Tuning an antibody against a helix-turn-helix protein

The target is an HTH cro/C1-type domain-containing protein from Bacillota: MISGKIKTLLKIRKCKAIAYSNALGLNKETALYTKYNRQSFKVQDLIILARLTNTKLAFIDEDNNPIVVFDTEDLEISPGE

The starting antibody Fv, with its heavy (H:) and light (L:) chains each numbered sequentially, is: VH: DVQLQQSGAELVRPGASVKLSCKASGYKFYVYQIHWVKQTPVHGLEWIGAINMDDGDTAYSQKFKGKATKTADKSSSTAYMELRSLTSEDSAVYYCTISKAALPEKGYWGQGTLVTVSS VL: DIVMTQSPKSMSMSVGERVTLSCKASENIENFISWYQQKPEQSPKLLIYGASNRYTGVPDRFTGSGSATDFTLTLSSVQAEDLADYYCGQVLTVLRTFGAGTKLELK

Backbone model:
Amino acid sequence: MISGKIKTLLKIRKCKAIAYSNALGLNKETALYTKYNRQSFKVQDLIILARLTNTKLAFIDEDNNPIVVFDTEDLEISPGE
Amino acid sequence: DVQLQQSGAELVRPGASVKLSCKASGYKFYVYQIHWVKQTPVHGLEWIGAINMDDGDTAYSQKFKGKATKTADKSSSTAYMELRSLTSEDSAVYYCTISKAALPEKGYWGQGTLVTVSS
Amino acid sequence: DIVMTQSPKSMSMSVGERVTLSCKASENIENFISWYQQKPEQSPKLLIYGASNRYTGVPDRFTGSGSATDFTLTLSSVQAEDLADYYCGQVLTVLRTFGAGTKLELK
Repeated sequence: MISGKIKTLLKIRKCKAIAYSNALGLNKETALYTKYNRQSFKVQDLIILARLTNTKLAFIDEDNNPIVVFDTEDLEISPGE
Repeated sequence: DVQLQQSGAELVRPGASVKLSCKASGYKFYVYQIHWVKQTPVHGLEWIGAINMDDGDTAYSQKFKGKATKTADKSSSTAYMELRSLTSEDSAVYYCTISKAALPEKGYWGQGTLVTVSS
Repeated sequence: DIVMTQSPKSMSMSVGERVTLSCKASENIENFISWYQQKPEQSPKLLIYGASNRYTGVPDRFTGSGSATDFTLTLSSVQAEDLADYYCGQVLTVLRTFGAGTKLELK
């Protein structure tokens, strides 16, 4: 399950859940529990998780080589509207 | 770069209200919060509260519940803080600071707004 | 609330001296601490984030260190322009808390 993998990564990297909720911009840790229960994580939430845990969010090829890496620069929205 | 532009100094009477503003400019972000901080010589830096600029959700320090009300205008990237029932103890410099998703530790500060409450 | 305790309250230094400022958290905040410099009549400016990362444009004479509860800010060689108040603040939680500050004065 997606939420289970997220919790496991936080545990492995010894990151507090409250730090993740804060990094997500959530004002209460209980809002994070709601995301876990609903499996309602966006791709941006996983980019934030990767930064918090000092890991990479990437698509890799059949030989385990990264093809595309998402990072915190992808959280910025271009002003070109 | 992100800039935070705060509204100008306020001279107000006891019992009145004042509404301070903090406009973020530069980028649109996935999610960010505006935090408000009070500074006085006696108490130093005190966190008042935060507002999530995406959904308008708020958090308040227990000390400032009932004193401060925060709102946001997402379309103009502007956060507001209203202070009500002003007393001399509310005289301070009020800062806003931004907390972007993923990087809450890399906060940027506005220039501050001086509020002076006098009769 | 997480209490941040700074020491000393103030110090007087000569140019070129090494300075170490202390900040202690009442509970484990991992590396979620920021250090700020505030010059007279200015807003706080970020110096160090994540315990040890210098913000853009901050001179390398500023070094942050520590983890969990005990943190330090070290100036390897104090300059005249470093006259300021220095604050630490925890950023683990949405509810921010700050140390009382250290005033750095030049002799």

All structures and binding changes here come from computational prediction, and none has been measured.

Does L:Tyr49Arg raise predicted binding? It doesn't; it lowers it sharply. L:Tyr49 is a framework residue with no consistent contact with the target, and with arginine there the complex can't be modelled reliably. The contacts don't explain the loss. One possibility is that the aromatic ring supports the neighbouring binding loops in a way a flexible, charged chain cannot. The starting design remains the current lead.

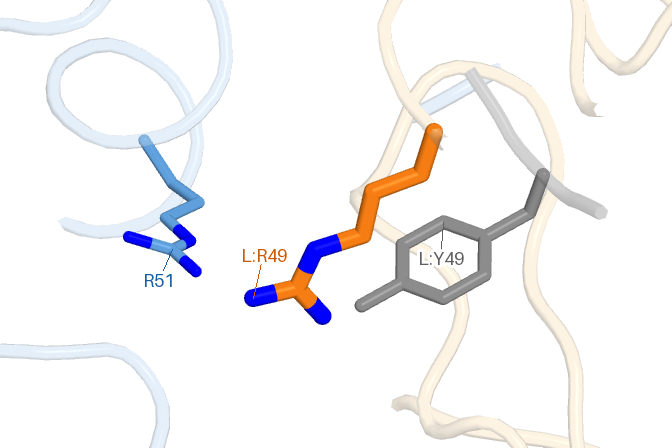
L:Tyr49Arg near the target's Arg51, with the old side chain in gray, the new one in orange and the target in blue. Dashes in these pictures mark polar contacts in a single prediction; a bond that most other predictions lack is treated as absent in the text.

Does H:Ala59Ser favour or disfavour binding? In the prediction, it does neither. This position in CDR-H2, the second heavy-chain binding loop, rests against Asn27 in a target loop. Serine keeps that contact and adds a hydrogen bond through its hydroxyl. The new bond may simply replace one that the same groups would make with water. The alanine stays.

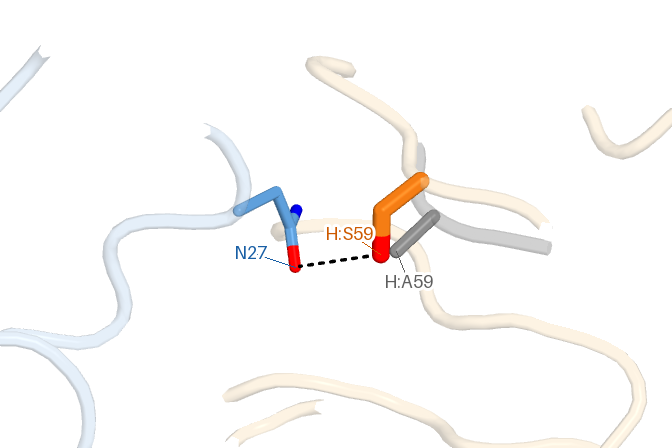
H:Ala59Ser beside the target's Asn27.

Does H:Ala50Leu raise, lower or preserve binding? It is predicted to lower it. H:Ala50, also in CDR-H2, only grazes the target's Asn27, and the leucine candidate gives no dependable placement on the target. A light touch doesn't necessarily mean spare room, and the larger side chain may crowd this spot. The swap is dropped.

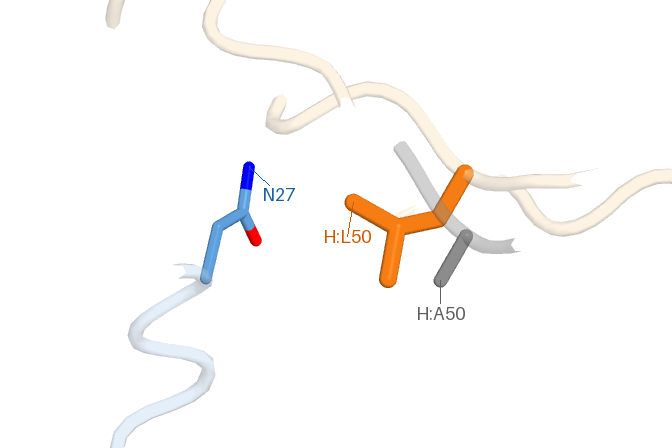
H:Ala50Leu with the target's Asn27.

Does H:Asn52Thr raise binding? It doesn't; computed binding is about flat. In CDR-H2, the asparagine hydrogen-bonds to the backbone of the target's Gly25. Threonine keeps that bond and makes another to the target's Asn27. Either small polar residue seems able to do the job, and the current lead is unchanged.

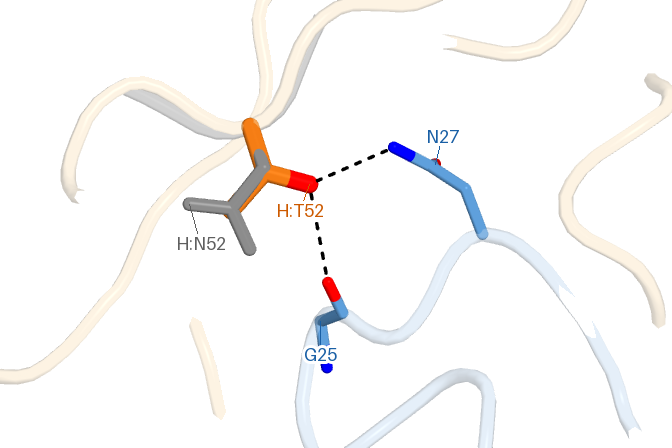
H:Asn52Thr next to the target's Gly25 and Asn27.

Do H:Tyr27Arg and H:Glu105Leu together favour or disfavour binding? The prediction says they disfavour it. H:Tyr27 in CDR-H1 only brushes the target's Glu76, while H:Glu105 in CDR-H3 forms a salt bridge with Arg51 on a target helix. The new complex is too uncertain to read contacts from. Leucine cannot pair with a positive charge, which is a plausible cost, but this candidate alone can't separate the two swaps. The pair is set aside.

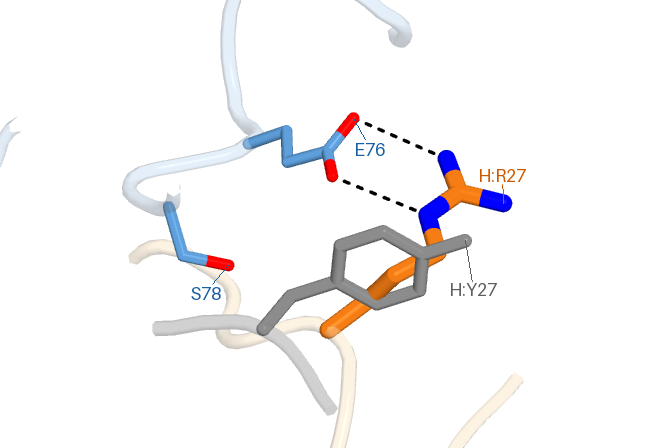
H:Tyr27Arg, one swap of the pair, with the target's Glu76 and Ser78.

Do L:Glu30Ile and L:Leu92Val raise, lower or preserve binding? Together they lower it in the model. L:Glu30 in CDR-L1 lies against the target's Lys16 and hydrogen-bonds to its backbone. L:Leu92 in CDR-L3 nestles against the target's Lys16, Ile18 and Ala19, and its backbone bonds to Asn22. No trustworthy arrangement emerges after the swaps. Isoleucine has no polar side-chain group and valine has less reach than leucine, so either could be responsible. Neither is kept.

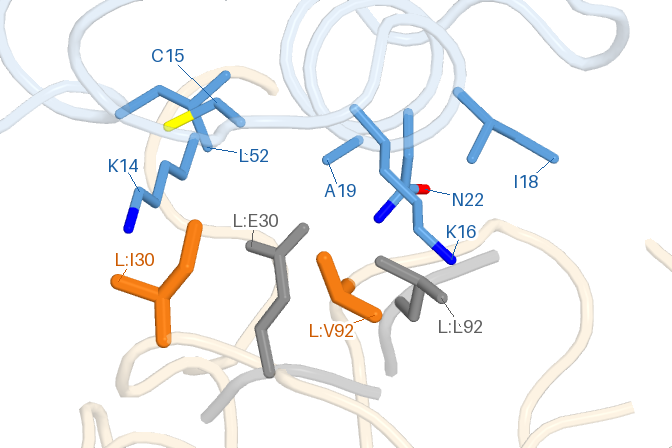
L:Glu30Ile and L:Leu92Val among target residues including Lys16, Ile18, Ala19 and Asn22.

Does L:Leu92Phe raise binding? It doesn't; the predicted drop is large. Leucine's fit against the target's Lys16, Ile18 and Ala19 gives way to a complex that can't be placed with confidence. Phenylalanine is hydrophobic too, so shape is the likelier problem, with a broad, rigid ring ill suited to the space that leucine fills. The starting design is still the current lead.

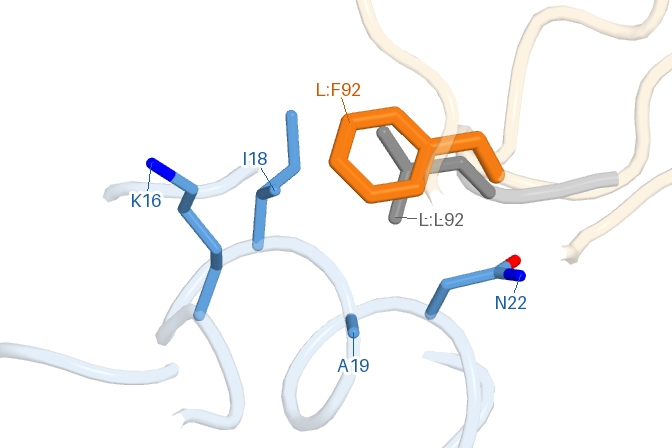
L:Leu92Phe with the target's Lys16, Ile18, Ala19 and Asn22.

Does H:Leu103Phe favour or disfavour binding? It is predicted to favour it. In CDR-H3, the leucine leans on the target's Arg51. Phenylalanine holds that contact and also reaches the target's Thr72. A flat aromatic ring is a good partner for arginine, and the wider coverage probably helps. The same substitution that fares so poorly at L:92 suits this site, and this candidate becomes the current lead.

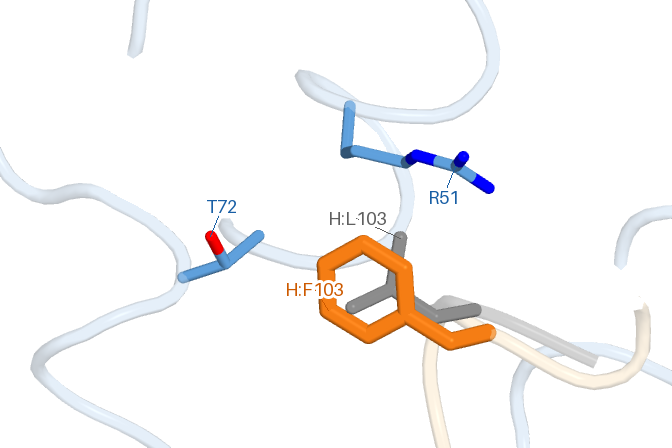
H:Leu103Phe with the target's Arg51 and Thr72.

Does H:Tyr27Arg on its own raise, lower or preserve binding? It raises predicted binding. In the current lead, the tyrosine just skims Ile77 and Pro79 in the target's C-terminal tail. Arginine instead forms a salt bridge with the target's Glu76, trading marginal contacts for a charge pair. This suggests that H:Glu105Leu is the harmful half of the earlier double swap, although the background now differs at H:103. The arginine joins H:Phe103 in the current lead.

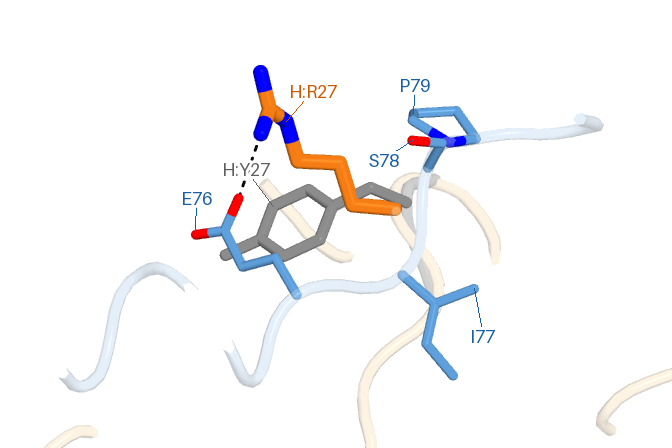
H:Tyr27Arg alongside the target's Glu76, Ile77, Ser78 and Pro79.

Does H:Ala59Ser raise binding in this new background? It doesn't; the prediction is again about level. As before, serine keeps alanine's contact with the target's Asn27 and adds a hydrogen bond to it. An extra bond is evidently no guarantee of a better candidate, and the current lead keeps its alanine.

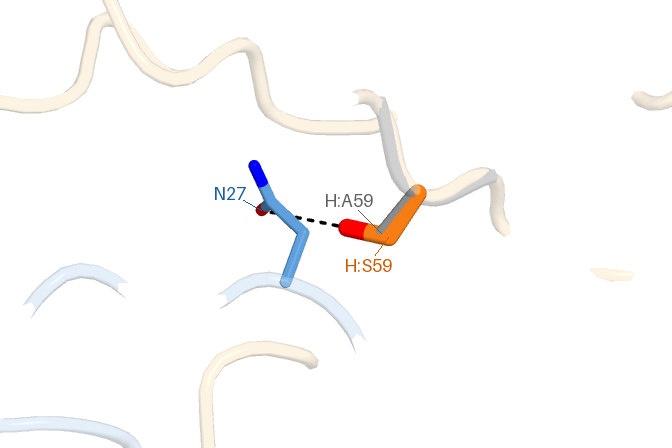
H:Ala59Ser and the target's Asn27.

Does H:Pro104Tyr favour or disfavour binding? It disfavours it in the model. This CDR-H3 proline sits against Asn22 and Ala23 on a target helix, whereas tyrosine finds no lasting contact. Nearby, H:Ala102 loses its backbone hydrogen bonds to the target's Ala23 and Arg51, along with its contact with Ile48. CDR-H1 picks up contacts with the target's Leu24, Asp45 and Glu76, but these apparently don't compensate. Proline restricts the backbone and may be holding the loop in shape, so it stays.

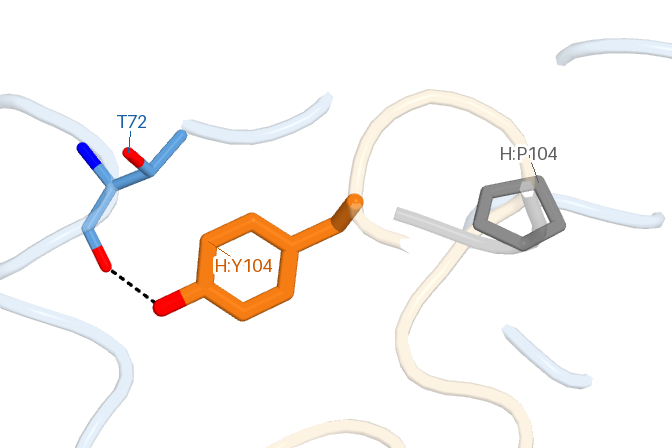
H:Pro104Tyr near the target's Thr72, with the old binder laid onto the new pose.

Does H:Pro104Leu raise, lower or preserve binding? It lowers computed binding. Leucine also fails to keep proline's hold on the target's Asn22 and Ala23, and H:Ala102 loses the same interactions, even as H:Phe103 gains the target's Leu52 and CDR-H1 gains Leu24 and Asp45. When an aromatic and an aliphatic replacement cause the same disruption, the loss of proline's ring is the likely common cause. The current lead stands.

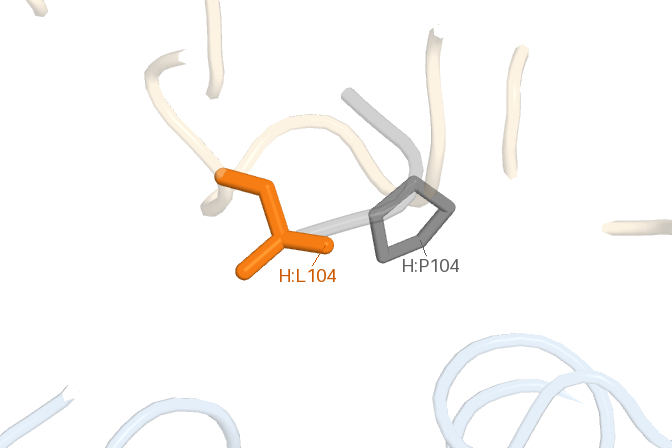
H:Pro104Leu with the old binder laid onto the new pose and no target residue close enough to be drawn.

Does H:Ala50Met raise binding? It doesn't; predicted binding falls steeply. Methionine makes fuller contact with the target's Asn27 than alanine does, and the H:Thr58 backbone gains a bond to that residue. But H:Gln33 and the H:Asp57 backbone lose their hydrogen bonds to Asn27, and H:Gln33 comes away from the target's Gly25. Taken with the leucine result, this suggests that bulk at H:50 disturbs the polar network around it. Alanine is retained.

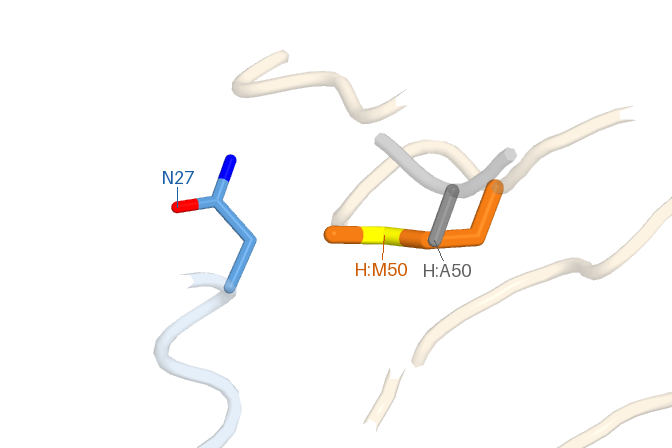
H:Ala50Met beside the target's Asn27.

Does H:Ala102Phe favour or disfavour binding? It is expected to disfavour it. The CDR-H3 alanine tucks against the target's Ile48 while its backbone bonds to Ala23 and Arg51. Phenylalanine touches the target's Ala23, Arg51 and Leu52, but the hydrogen bonds and the Ile48 contact disappear. H:Pro104 also loses the target's Asn22 and Ala23, and H:Lys28 no longer rests against Ile77. The ring probably props the loop away from the surface, and the swap is left behind.

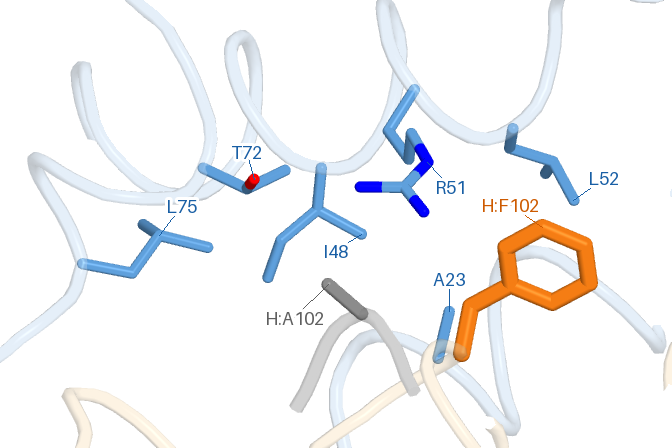
H:Ala102Phe among target residues including Ala23, Ile48, Arg51 and Leu52.

Do H:Phe29Tyr and H:Gln33Asn raise, lower or preserve binding? They raise it by a wide margin in the prediction. Both are in CDR-H1. Tyrosine lies against the target's Leu75 and Glu76, just as phenylalanine does. The shorter asparagine keeps glutamine's hydrogen bond to the target's Asn27 and turns a simple contact with Gly25 into a hydrogen bond to its backbone, while L:Val94 loses touch with Asn27. The new bond might contribute, but neither swap is tried alone, and these modest changes don't fully explain so large a gain. Both are carried forward.

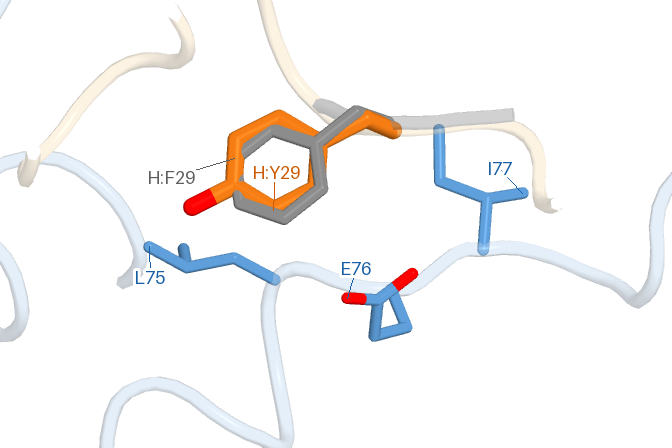
H:Phe29Tyr, one swap of the pair, with the target's Leu75, Glu76 and Ile77.

That candidate is the best overall, combining H:Tyr27Arg, H:Phe29Tyr, H:Gln33Asn and H:Leu103Phe with an unchanged light chain. Its predicted binding is far better than the start's, though the modelled interface is only moderately confident.

Its sequence is: VH: DVQLQQSGAELVRPGASVKLSCKASGRKYYVYNIHWVKQTPVHGLEWIGAINMDDGDTAYSQKFKGKATKTADKSSSTAYMELRSLTSEDSAVYYCTISKAAFPEKGYWGQGTLVTVSS VL: DIVMTQSPKSMSMSVGERVTLSCKASENIENFISWYQQKPEQSPKLLIYGASNRYTGVPDRFTGSGSATDFTLTLSSVQAEDLADYYCGQVLTVLRTFGAGTKLELK

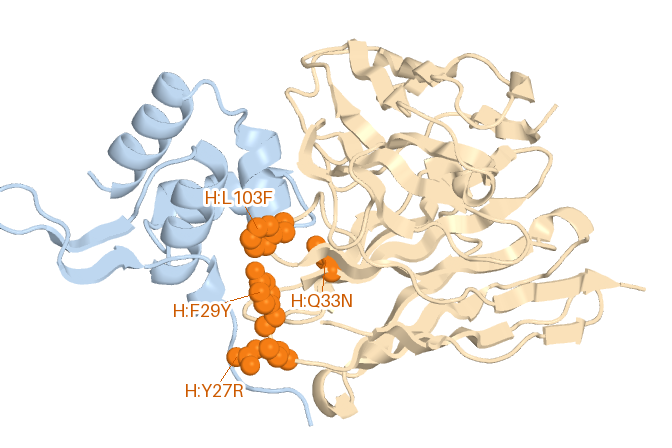
The whole final complex, with the target in pale blue, the binder in pale orange and the side chains that differ from the start as orange spheres.

So what does this target want? Along its tail, the predictions favour a positive charge at H:27 to meet Glu76, which also pairs with H:Lys100 in the final model. H:Tyr29 lies against Leu75 and Glu76, while H:Tyr30, never varied here, spans Lys42, Gln44, Asp45, Ile48 and Leu75. Around the target's Arg51 and Ala23, they favour a CDR-H3 with a small residue at H:102, an aromatic ring at H:103, proline at H:104 and probably a negative charge at H:105.

At the target's Gly25 and Asn27, the predictions favour compact polar side chains: asparagine at H:33, so far tested only alongside H:Tyr29, and asparagine or threonine at H:52. Alanine and serine do equally well at H:59. On the light chain, they favour keeping L:Leu92 against Lys16, Ile18 and Ala19, with weaker evidence for keeping L:Glu30. The swaps they disfavour are added bulk at H:50, H:102 or L:92, replacement of H:Pro104, and arginine at L:49.